The site on this DUS-like FMN-binding domain-containing protein poses a problem of mixed chemistry. Its helices and loops present leucine, proline and aromatic side chains right beside acids and a lysine, so a binder has to cover greasy surface while accommodating charges that would otherwise sit in water. Every structure and every effect described here comes from computational prediction rather than measurement.

The target sequence is: MPRDGPGGSVSGWARCEDLCPDGSLLQSLPLVFLIMCSFVEYKCYFFFQRWAMAEGYGACLINKPELVRDMVRHVRNQIDNPRFSVSIKIRIHEDLKKTVDLCKKAEATGVSWITVHGRHVEERHQPVHYDAIKVIKESIQIPVVANGDIKTLKDAENVHHLTGADGVMVARGLLANPAMFAGYEETPLKCIQDWVDIALEHGTPFTCFHHHLMYMMERITSKQEKKVFNVLSSTSAVLDYLDHHYGVCS

The starting binder, a 66-residue miniprotein, is: MSSTRAILDFYVSSRLSRSERERRKESLRLFALLLRRFYKRGGIDLRVTIDEDDDEMFVRFVVDYS

The predicted pose of the binder on its target:
């Protein structure tokens, strides 16, 4: 395992029943809700890890379309199920033509859909380039999943209308509001109550319990409240805070 | 009246130490329980499938709206 080499992440599914009748998971839903843990770089990663690790896939795949092609062909050759889906997730390149070229090559080699994050790798706080996602969607025939700055169900609907994307991927927005796909603009107290109940039932370590609350309460607490909540140092202190300020029972 | 399905995938980096990966896997399992419990009360049956590999983990949630 080379630690100093680039690492890779591959989306691969063993379940053929995850496909809709036309062979795409995305087309069985008006919106596709995907969560990607923020600790995984966008990379094509297959469970044929020996092959992928030997190639050192820590770099952005935008610059390596032939590698994407070879990985997809390898997976397809190894799996005797035409309904098995393979997808990639990419970020846009500052040169949109380069991004479109990668997407067309990936399509030609048989990926089932492409997830596109609308920020370039170097961007942190710039607006998501939904116009770029629209161009990509218009350039290919396979489903496109839009990613970036989706925090509510309304945001997901707006992104669909702006881009024509076949689905959305949400990461931080779902952590900040686990109820977003039920149409809530912010985390309802019942959701917080459910988390407390789960944490107590399972004896959840304090840091896991506390950090998820910090995430899901992000939009319902003031800056001053965050300063108080974020320094609480025990489960009992957190439970007392939640009871006092929100009436959450323990 | 079509059934609506959403798929929720979590990935855990292979660059993390084993103990960090296990902690994050457990956190993701508990977060999945939160999603299932909350959405079921609202009439949404989440189907959660966990698909794991020894070198990395991803968790897939299949959401069937019914």
């Amino acid at each position: 395992m080379p630690r100093d080499g680039p690492g890779g992440s591959v989306s691969g599914w063993a379940r053929c029943e995850d496909l809709c009748p036309d062979g795409s998971l995305l087309q069985s839903l008006p919106l596709v809700f995907l969560i990607m843990c923020s600790f995984v770089e966008y990379k094509c990663y297959f469970f044929f890890q020996r092959w992928a690790m030997a190639e050192g896939y820590g770099a952005c795949l935008i610059n390596k379309p032939e590698l994407v092609r070879d990985m997809v062909r390898h997976v397809r050759n190894q799996i005797d199920n035409p309904r098995f889906s393979v997808s990639i997730k990419i970020r846009i390149h500052e040169d949109l033509k380069k991004t479109v070229d990668l997407c067309k090559k990936a399509e030609a080699t048989g990926v089932s859909w492409i997830t596109v994050h609308g920020r370039h790798v170097e961007e942190r706080h710039q607006p998501v380039h939904y116009d770029a996602i629209k161009v990509i969607k218009e350039s290919i025939q396979i489903p496109v999943v839009a990613n970036g700055d989706i925090k509510t169900l309304k945001d997901a609907e707006n992104v669909h209308h702006l881009t024509g994307a076949d689905g959305v991927m949400v990461a931080r927005g779902l952590l900040a509001n686990p109820a977003m796909f039920a149409g809530y603009e912010e985390t309802p107290l019942k959701c917080i109550q459910d988390w407390v109940d789960i944490a107590l039932e399972h004896g959840t370590p304090f840091t896991c319990f506390h950090h998820h609350l910090m995430y899901m309460m992000e939009r319902i607490t003031s800056k001053q409240e965050k300063k108080v909540f974020n320094v609480l140092s025990s489960t009992s202190a957190v439970l007392d805070y939640l009871d006092h300020h929100y009436g959450v029972c323990s | 009246m079509s059934s609506t399905r959403a798929i929720l995938d979590f990935y855990v980096s292979s660059r993390l130490s084993r103990s960090e990966r296990e902690r994050r896997k457990e956190s993701l399992r508990l977060f999945a329980l939160l999603l299932r419990r909350f959405y079921k009360r609202g009439g949404i049956d989440l189907r959660v499938t966990i698909d794991e590999d020894d070198d990395e983990m991803f968790v897939r949630f299949v959401v069937d709206y019914s």

The binder's helix lays Leu30, Phe31, Leu34, Phe38 and Tyr39 against the target, with Arg37 and Arg41 reaching to acidic residues alongside. Each design is made from the template, meaning the best binder so far, and compared with it. Mutated residues always belong to the binder, and the partners they touch to the target.

Under Phe31→Leu and Arg37→Ala, the predicted affinity drops sharply. In the template, Phe31 rests against target Leu174, Leu175, Pro178 and His212, while Arg37 lies along Asp194 and Ile198 and forms a salt bridge with Glu201. The variant cannot be placed reliably. Trimming both side chains probably removes too much contact, though I cannot divide the blame.

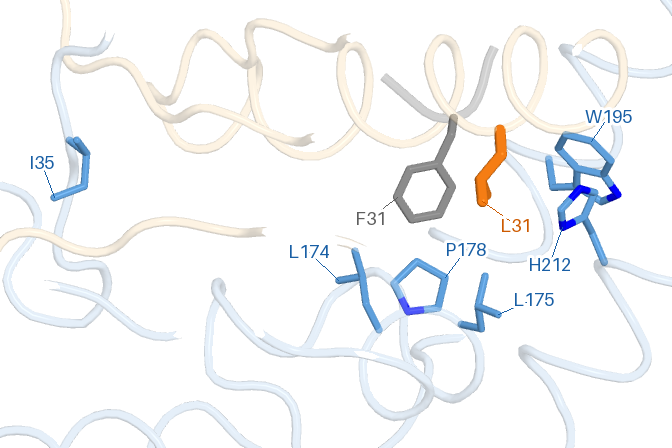
Phe31→Leu, with the old side chain gray, the new one orange, and target residues including Leu174, Leu175, Pro178 and His212 blue. Each close-up shows one of several predicted models, with close polar atoms joined by dashes; the text follows the consensus of the predictions, so the two can differ.

The way I see it, Val12→Ile is a non-event for predicted binding. The pose shifts, but neither side chain keeps a contact with the target from this strand position. The template stays.

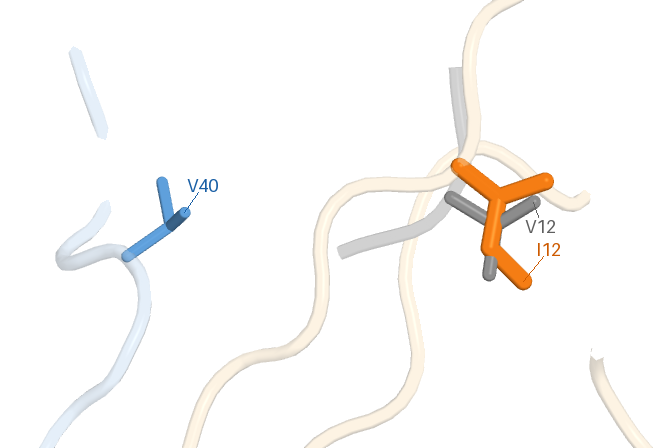
Val12→Ile, shown with target Val40.

The Ile7→Glu variant is about level with the template in computed binding. Ile7 has no stable partner, and the glutamate only grazes target Ile35 and Met36 in a different pose, apparently too lightly for its charge to matter.

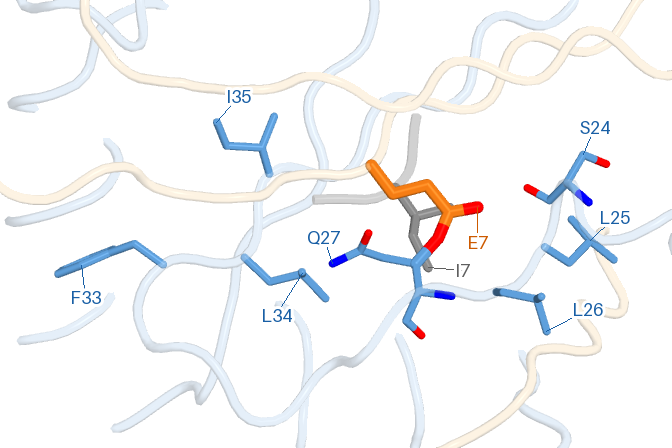
Ile7→Glu, with target residues including Phe33, Leu34 and Ile35.

Binding-wise, the Leu34→Tyr variant is predicted to be badly impaired. The binder's leucine nestles among target Pro178, Cys191, Asp194 and Trp195, and with tyrosine no dependable pose emerges. I suspect this mostly nonpolar pocket cannot take a long, rigid ring tipped with a hydroxyl.

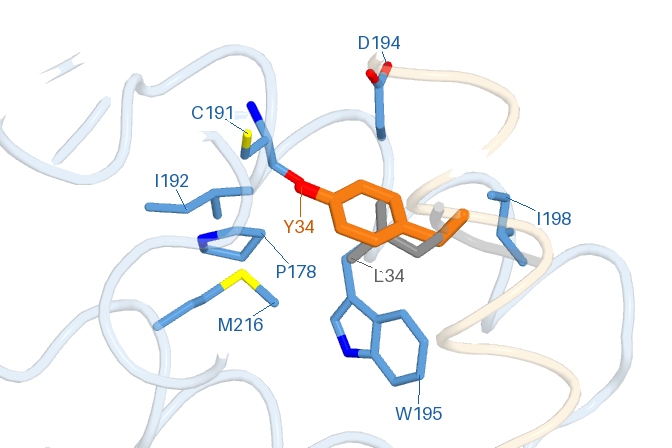
Leu34→Tyr amid target residues including Pro178, Cys191, Asp194 and Trp195.

In the variant with Val12→Trp and Leu34→Val, the modelled bond with the target is weaker than in the template. Position 12 still has no regular partner. Val34 touches Asp194, Trp195 and Ile198 but loses Pro178 and Cys191, suggesting that a short, β-branched side chain underfills the pocket, although the tryptophan may contribute to the loss.

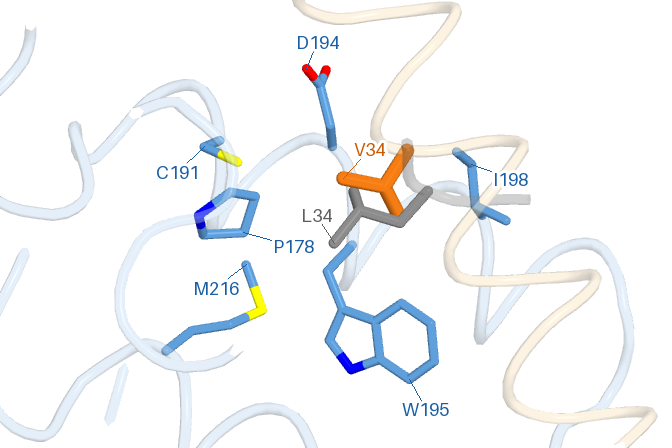
Leu34→Val, with target residues including Pro178, Cys191, Trp195 and Ile198.

Under Ala6→Phe and Arg60→Ile, the expected affinity hardly moves. Neither original residue engages the target consistently. The binder adopts another pose, in which Phe6 remains unengaged and Ile60 only brushes the target's Leu34, so the added nonpolar surface seems to go largely unused.

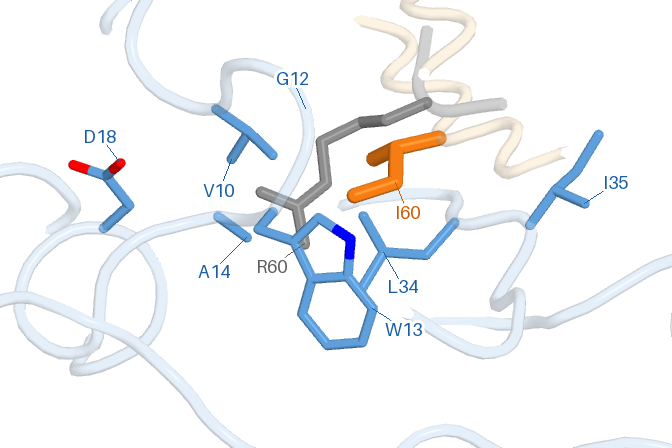
Arg60→Ile, with target residues including Trp13, Leu34 and Ile35.

As I read it, Phe38→Met is a loss for predicted binding. The ring spans target Ala179, Tyr184, Pro188, Lys190 and Cys191, whereas methionine, in a changed pose, reaches Pro178, Ala179 and Cys191. A flexible nonpolar chain is apparently a poor substitute for a broad, flat face against this loop.

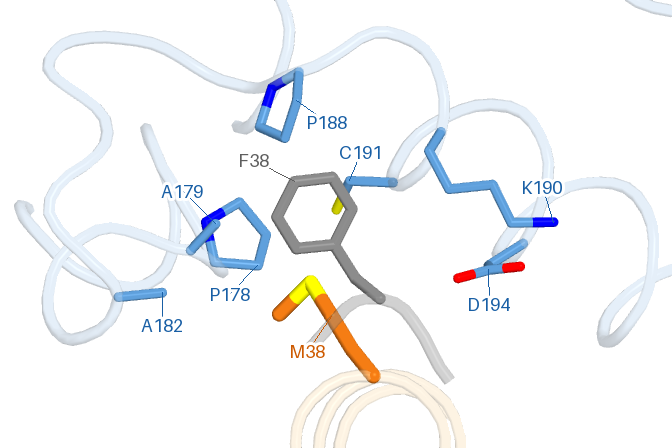
Phe38→Met, with target residues including Pro178, Ala179, Pro188 and Cys191.

The variant with Phe31→Asn and Arg41→Thr is computed to be a weaker binder than the template. Asn31 gives up the ring's contacts with target Leu174, Leu175 and Pro178 and scarcely reaches His212. Thr41 loses the salt bridge to Asp194 and just skims Lys190. Either the lost nonpolar burial or the lost ion pair could be responsible.

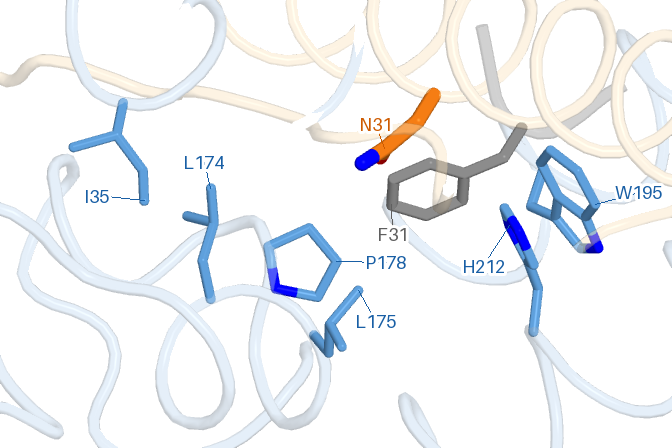
Phe31→Asn, with target residues including Leu174, Leu175, Pro178 and His212.

In predicted binding, the variant with Ser13→Tyr and Phe38→His is severely impaired. The binder's Ser13 is a loop residue with no lasting contact, so my suspicion falls on replacing the well-packed Phe38 with a smaller, more polar ring. The variant has no trustworthy pose, however, and neither mutation is tested alone.

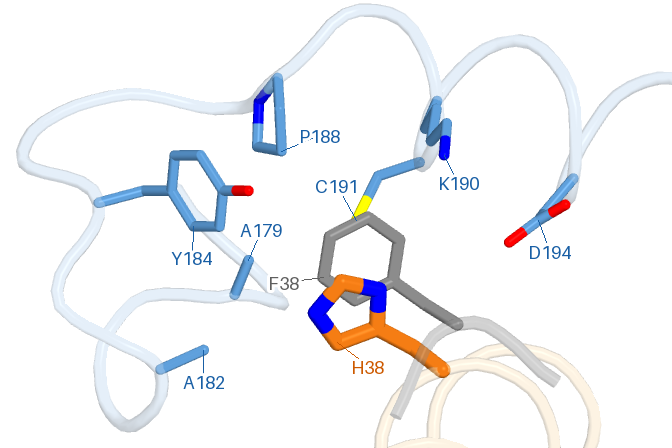
Phe38→His, with target residues including Ala179, Tyr184, Pro188 and Lys190.

In the Arg60→Lys variant, the modelled bond with the target is about as strong as in the template. The positive charge is conserved, and although the pose shifts, neither residue settles against the target.

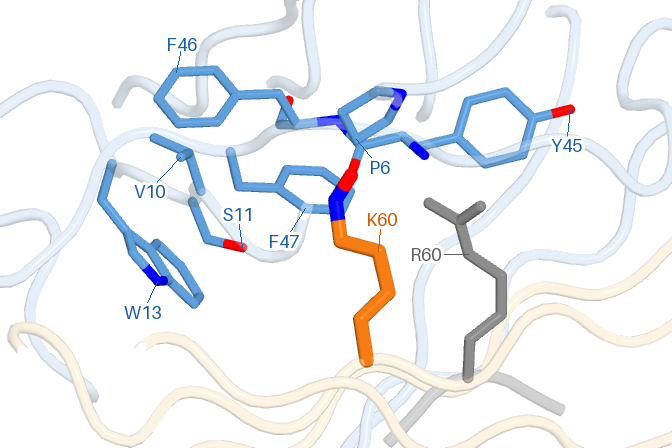
Arg60→Lys, with target residues including Val10, Trp13 and Tyr45.

Under Leu34→Arg, the predicted affinity falls steeply. No reliable pose is found, so the new contacts are unknown. Leucine's place beside target Pro178, Cys191 and Trp195 is presumably a costly one in which to bury a charge, even with Asp194 nearby.

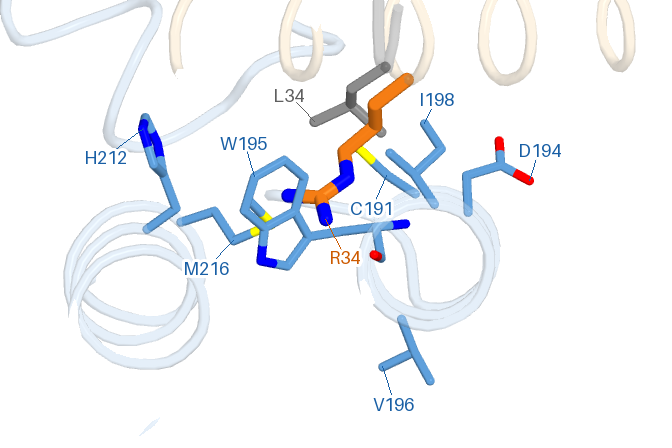
Leu34→Arg laid onto the template's pose, with target residues including Cys191, Asp194 and Trp195.

To my eye, Thr4→Leu is a gain for predicted binding. Thr4, on the binder's first strand, touches target Leu29; in the shifted pose, Leu4 lies against His160 on a target helix. A larger nonpolar side chain plausibly sits better against that ring and helps seat the strand. This design becomes the template.

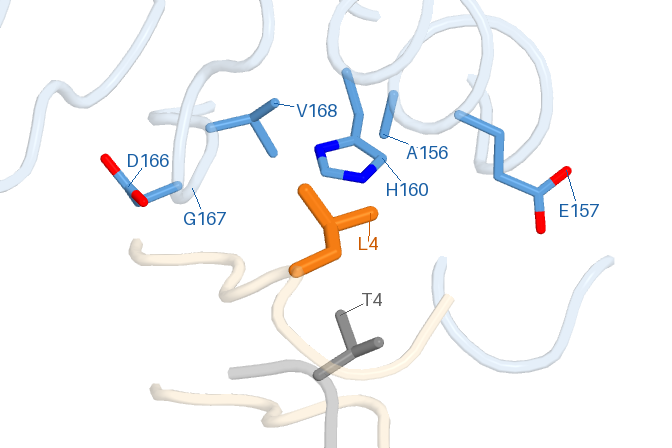
Thr4→Leu, with the old binder laid onto the new pose, and target residues including Ala156, His160 and Gly167.

The variant with Leu8→Phe and Arg41→Gln is expected to bind more weakly than the template. Leu8 touches target Val170 and Leu174. Phe8 keeps Leu174 and trades Val170 for Ile35 and Phe181, and the binder's Phe61 also reaches Phe181. Gln41 hydrogen-bonds to Lys190 but forfeits the salt bridge to Asp194. That lost pairing may outweigh the new packing, or the bulkier ring may unsettle the strand.

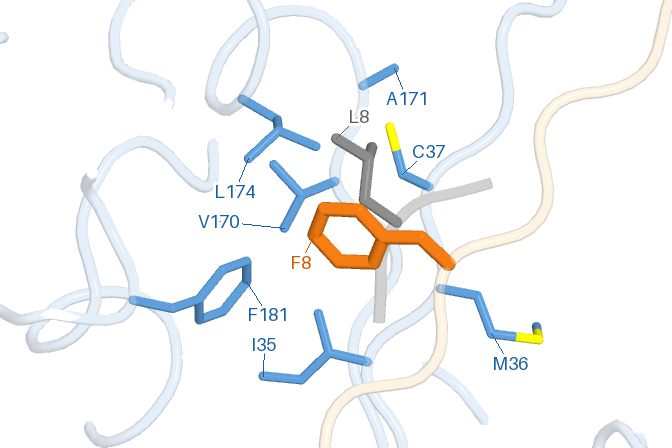
Leu8→Phe, with target residues including Ile35, Val170, Leu174 and Phe181.

Binding-wise, the variant with Glu26→Leu and Gly42→Glu is predicted to be improved. Neither helix position holds a contact in the template. Now Leu26 leans on target Pro205, while Glu42 lies against Ala182 and Tyr184, hydrogen-bonds to that tyrosine and forms a salt bridge with Lys190. The binder's Arg41 also no longer crowds that lysine with a like charge. Both mutations look useful, though neither is isolated, and both join Leu4 in the template.

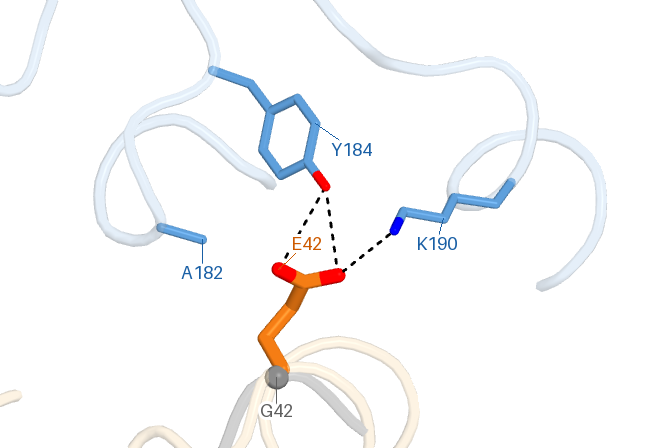
Gly42→Glu, with target Ala182, Tyr184 and Lys190.

With Leu34→Arg made on this new template, the computed bond with the target is weaker. Leucine here contacts Pro178, Cys191, Asp194, Trp195 and Ile198. Arginine, in a different pose, keeps only Asp194, pairing with its charge while coming close to the positive Lys190. The salt bridge apparently does not repay the lost nonpolar packing.

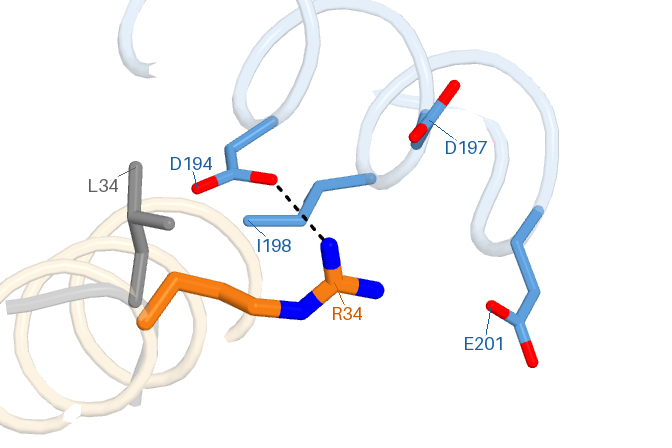
Leu34→Arg, with the old binder laid onto the new pose, and target Asp194, Asp197, Ile198 and Glu201.

Under Ser13→Asn and Leu33→Tyr, the predicted affinity stays about where it is. Binder position 13 remains unengaged, and Tyr33 meets the same Ile198 and His202 as the leucine. Elsewhere, binder Tyr11 gains target Trp13, while Leu8 loses Val170 and Glu42 loses Ala182. These changes may offset one another, and neither mutation is kept.

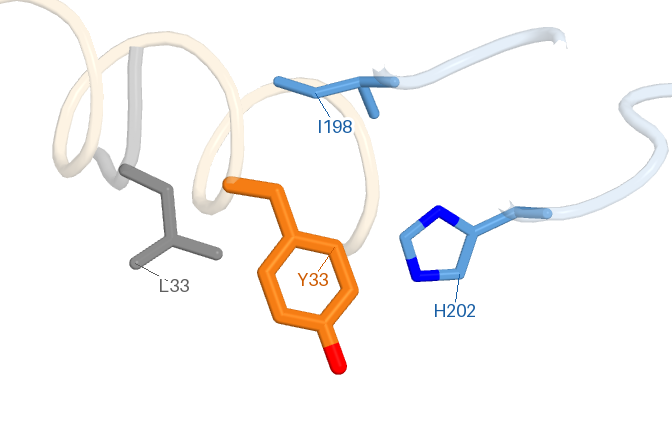
Leu33→Tyr, with target Ile198 and His202.

The way I see it, Arg37→Trp makes little difference to modelled binding. Tryptophan gives up the Glu201 salt bridge and the Asp194 contact, keeps Ile198 and adds Asp197, while binder Leu33 slips off His202. Packing by the broad indole seems able to stand in for the ion pair. The template retains arginine.

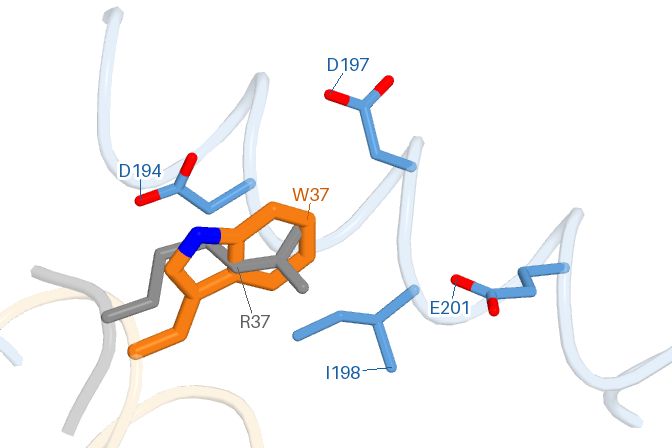
Arg37→Trp, with target Asp194, Asp197, Ile198 and Glu201.

The Arg60→His variant is predicted to be a stronger binder than the template. Arg60, on the third strand, touches target Leu25 in this template, whereas histidine has no stable partner, so its own contacts do not explain the gain. As the pose shifts, binder Ile7 picks up Val145 and Met169 and Phe10 picks up Leu175, though Glu42 loses Ala182. The benefit may be indirect, through better seating of the first strand. The mutation is kept.

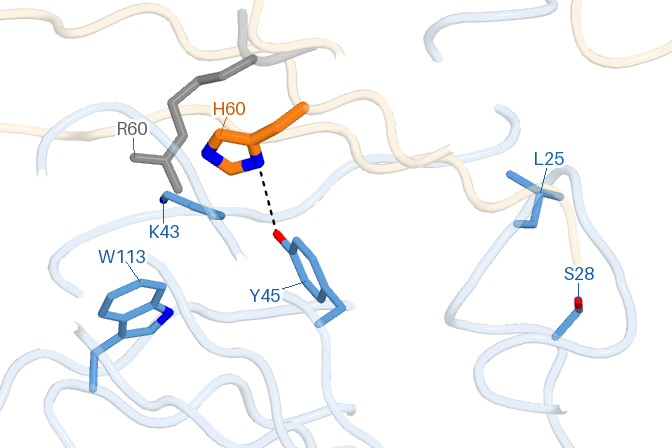
Arg60→His, with target residues including Leu25, Ser28 and Tyr45.

The best design overall carries Thr4→Leu, Glu26→Leu, Gly42→Glu and Arg60→His. Its interface is confidently modelled, and its predicted binding is far better than that of the start.

Its sequence is: MSSLRAILDFYVSSRLSRSERERRKLSLRLFALLLRRFYKREGIDLRVTIDEDDDEMFVHFVVDYS

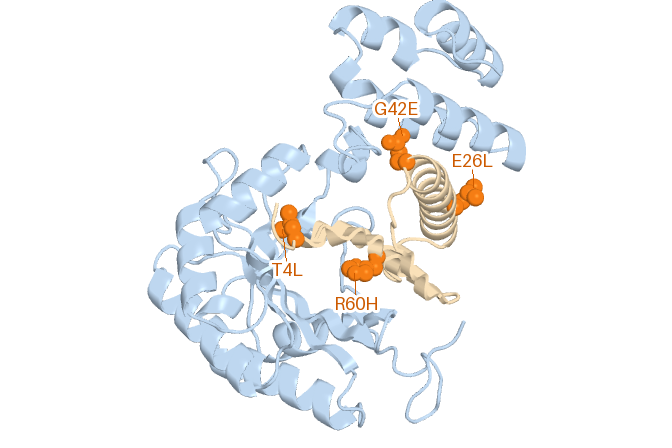
The whole final complex, with the target pale blue, the binder pale orange, and side chains that differ from the start as orange spheres.

What the predictions favor at this target is, first, a helix with a closely fitted nonpolar face. Binder position 34 wants leucine against target Pro178, Cys191 and Trp195; designs with tyrosine, valine or arginine there all fare worse. Position 38 prefers phenylalanine across the loop bearing Tyr184 and Pro188. Phenylalanine also looks best at position 31, though that evidence comes only from paired mutations.

Around this core, the favored design matches charges, with binder Arg41 on target Asp194 and Glu42 on Lys190, and extends the nonpolar face with Leu26 on Pro205. Positions 33 and 37 are more forgiving and accept large aromatic residues. The binder's first strand supplies a second anchor, with Leu4 on target His160, Ile7 on Val145 and Met169, and backbone hydrogen bonds to Asp166, Val168 and Val170. Histidine at position 60 is favored in this setting without a steady contact of its own. The things to avoid are shrinking the core side chains, making them polar or charged, and counting on added bulk where it does not reach the target.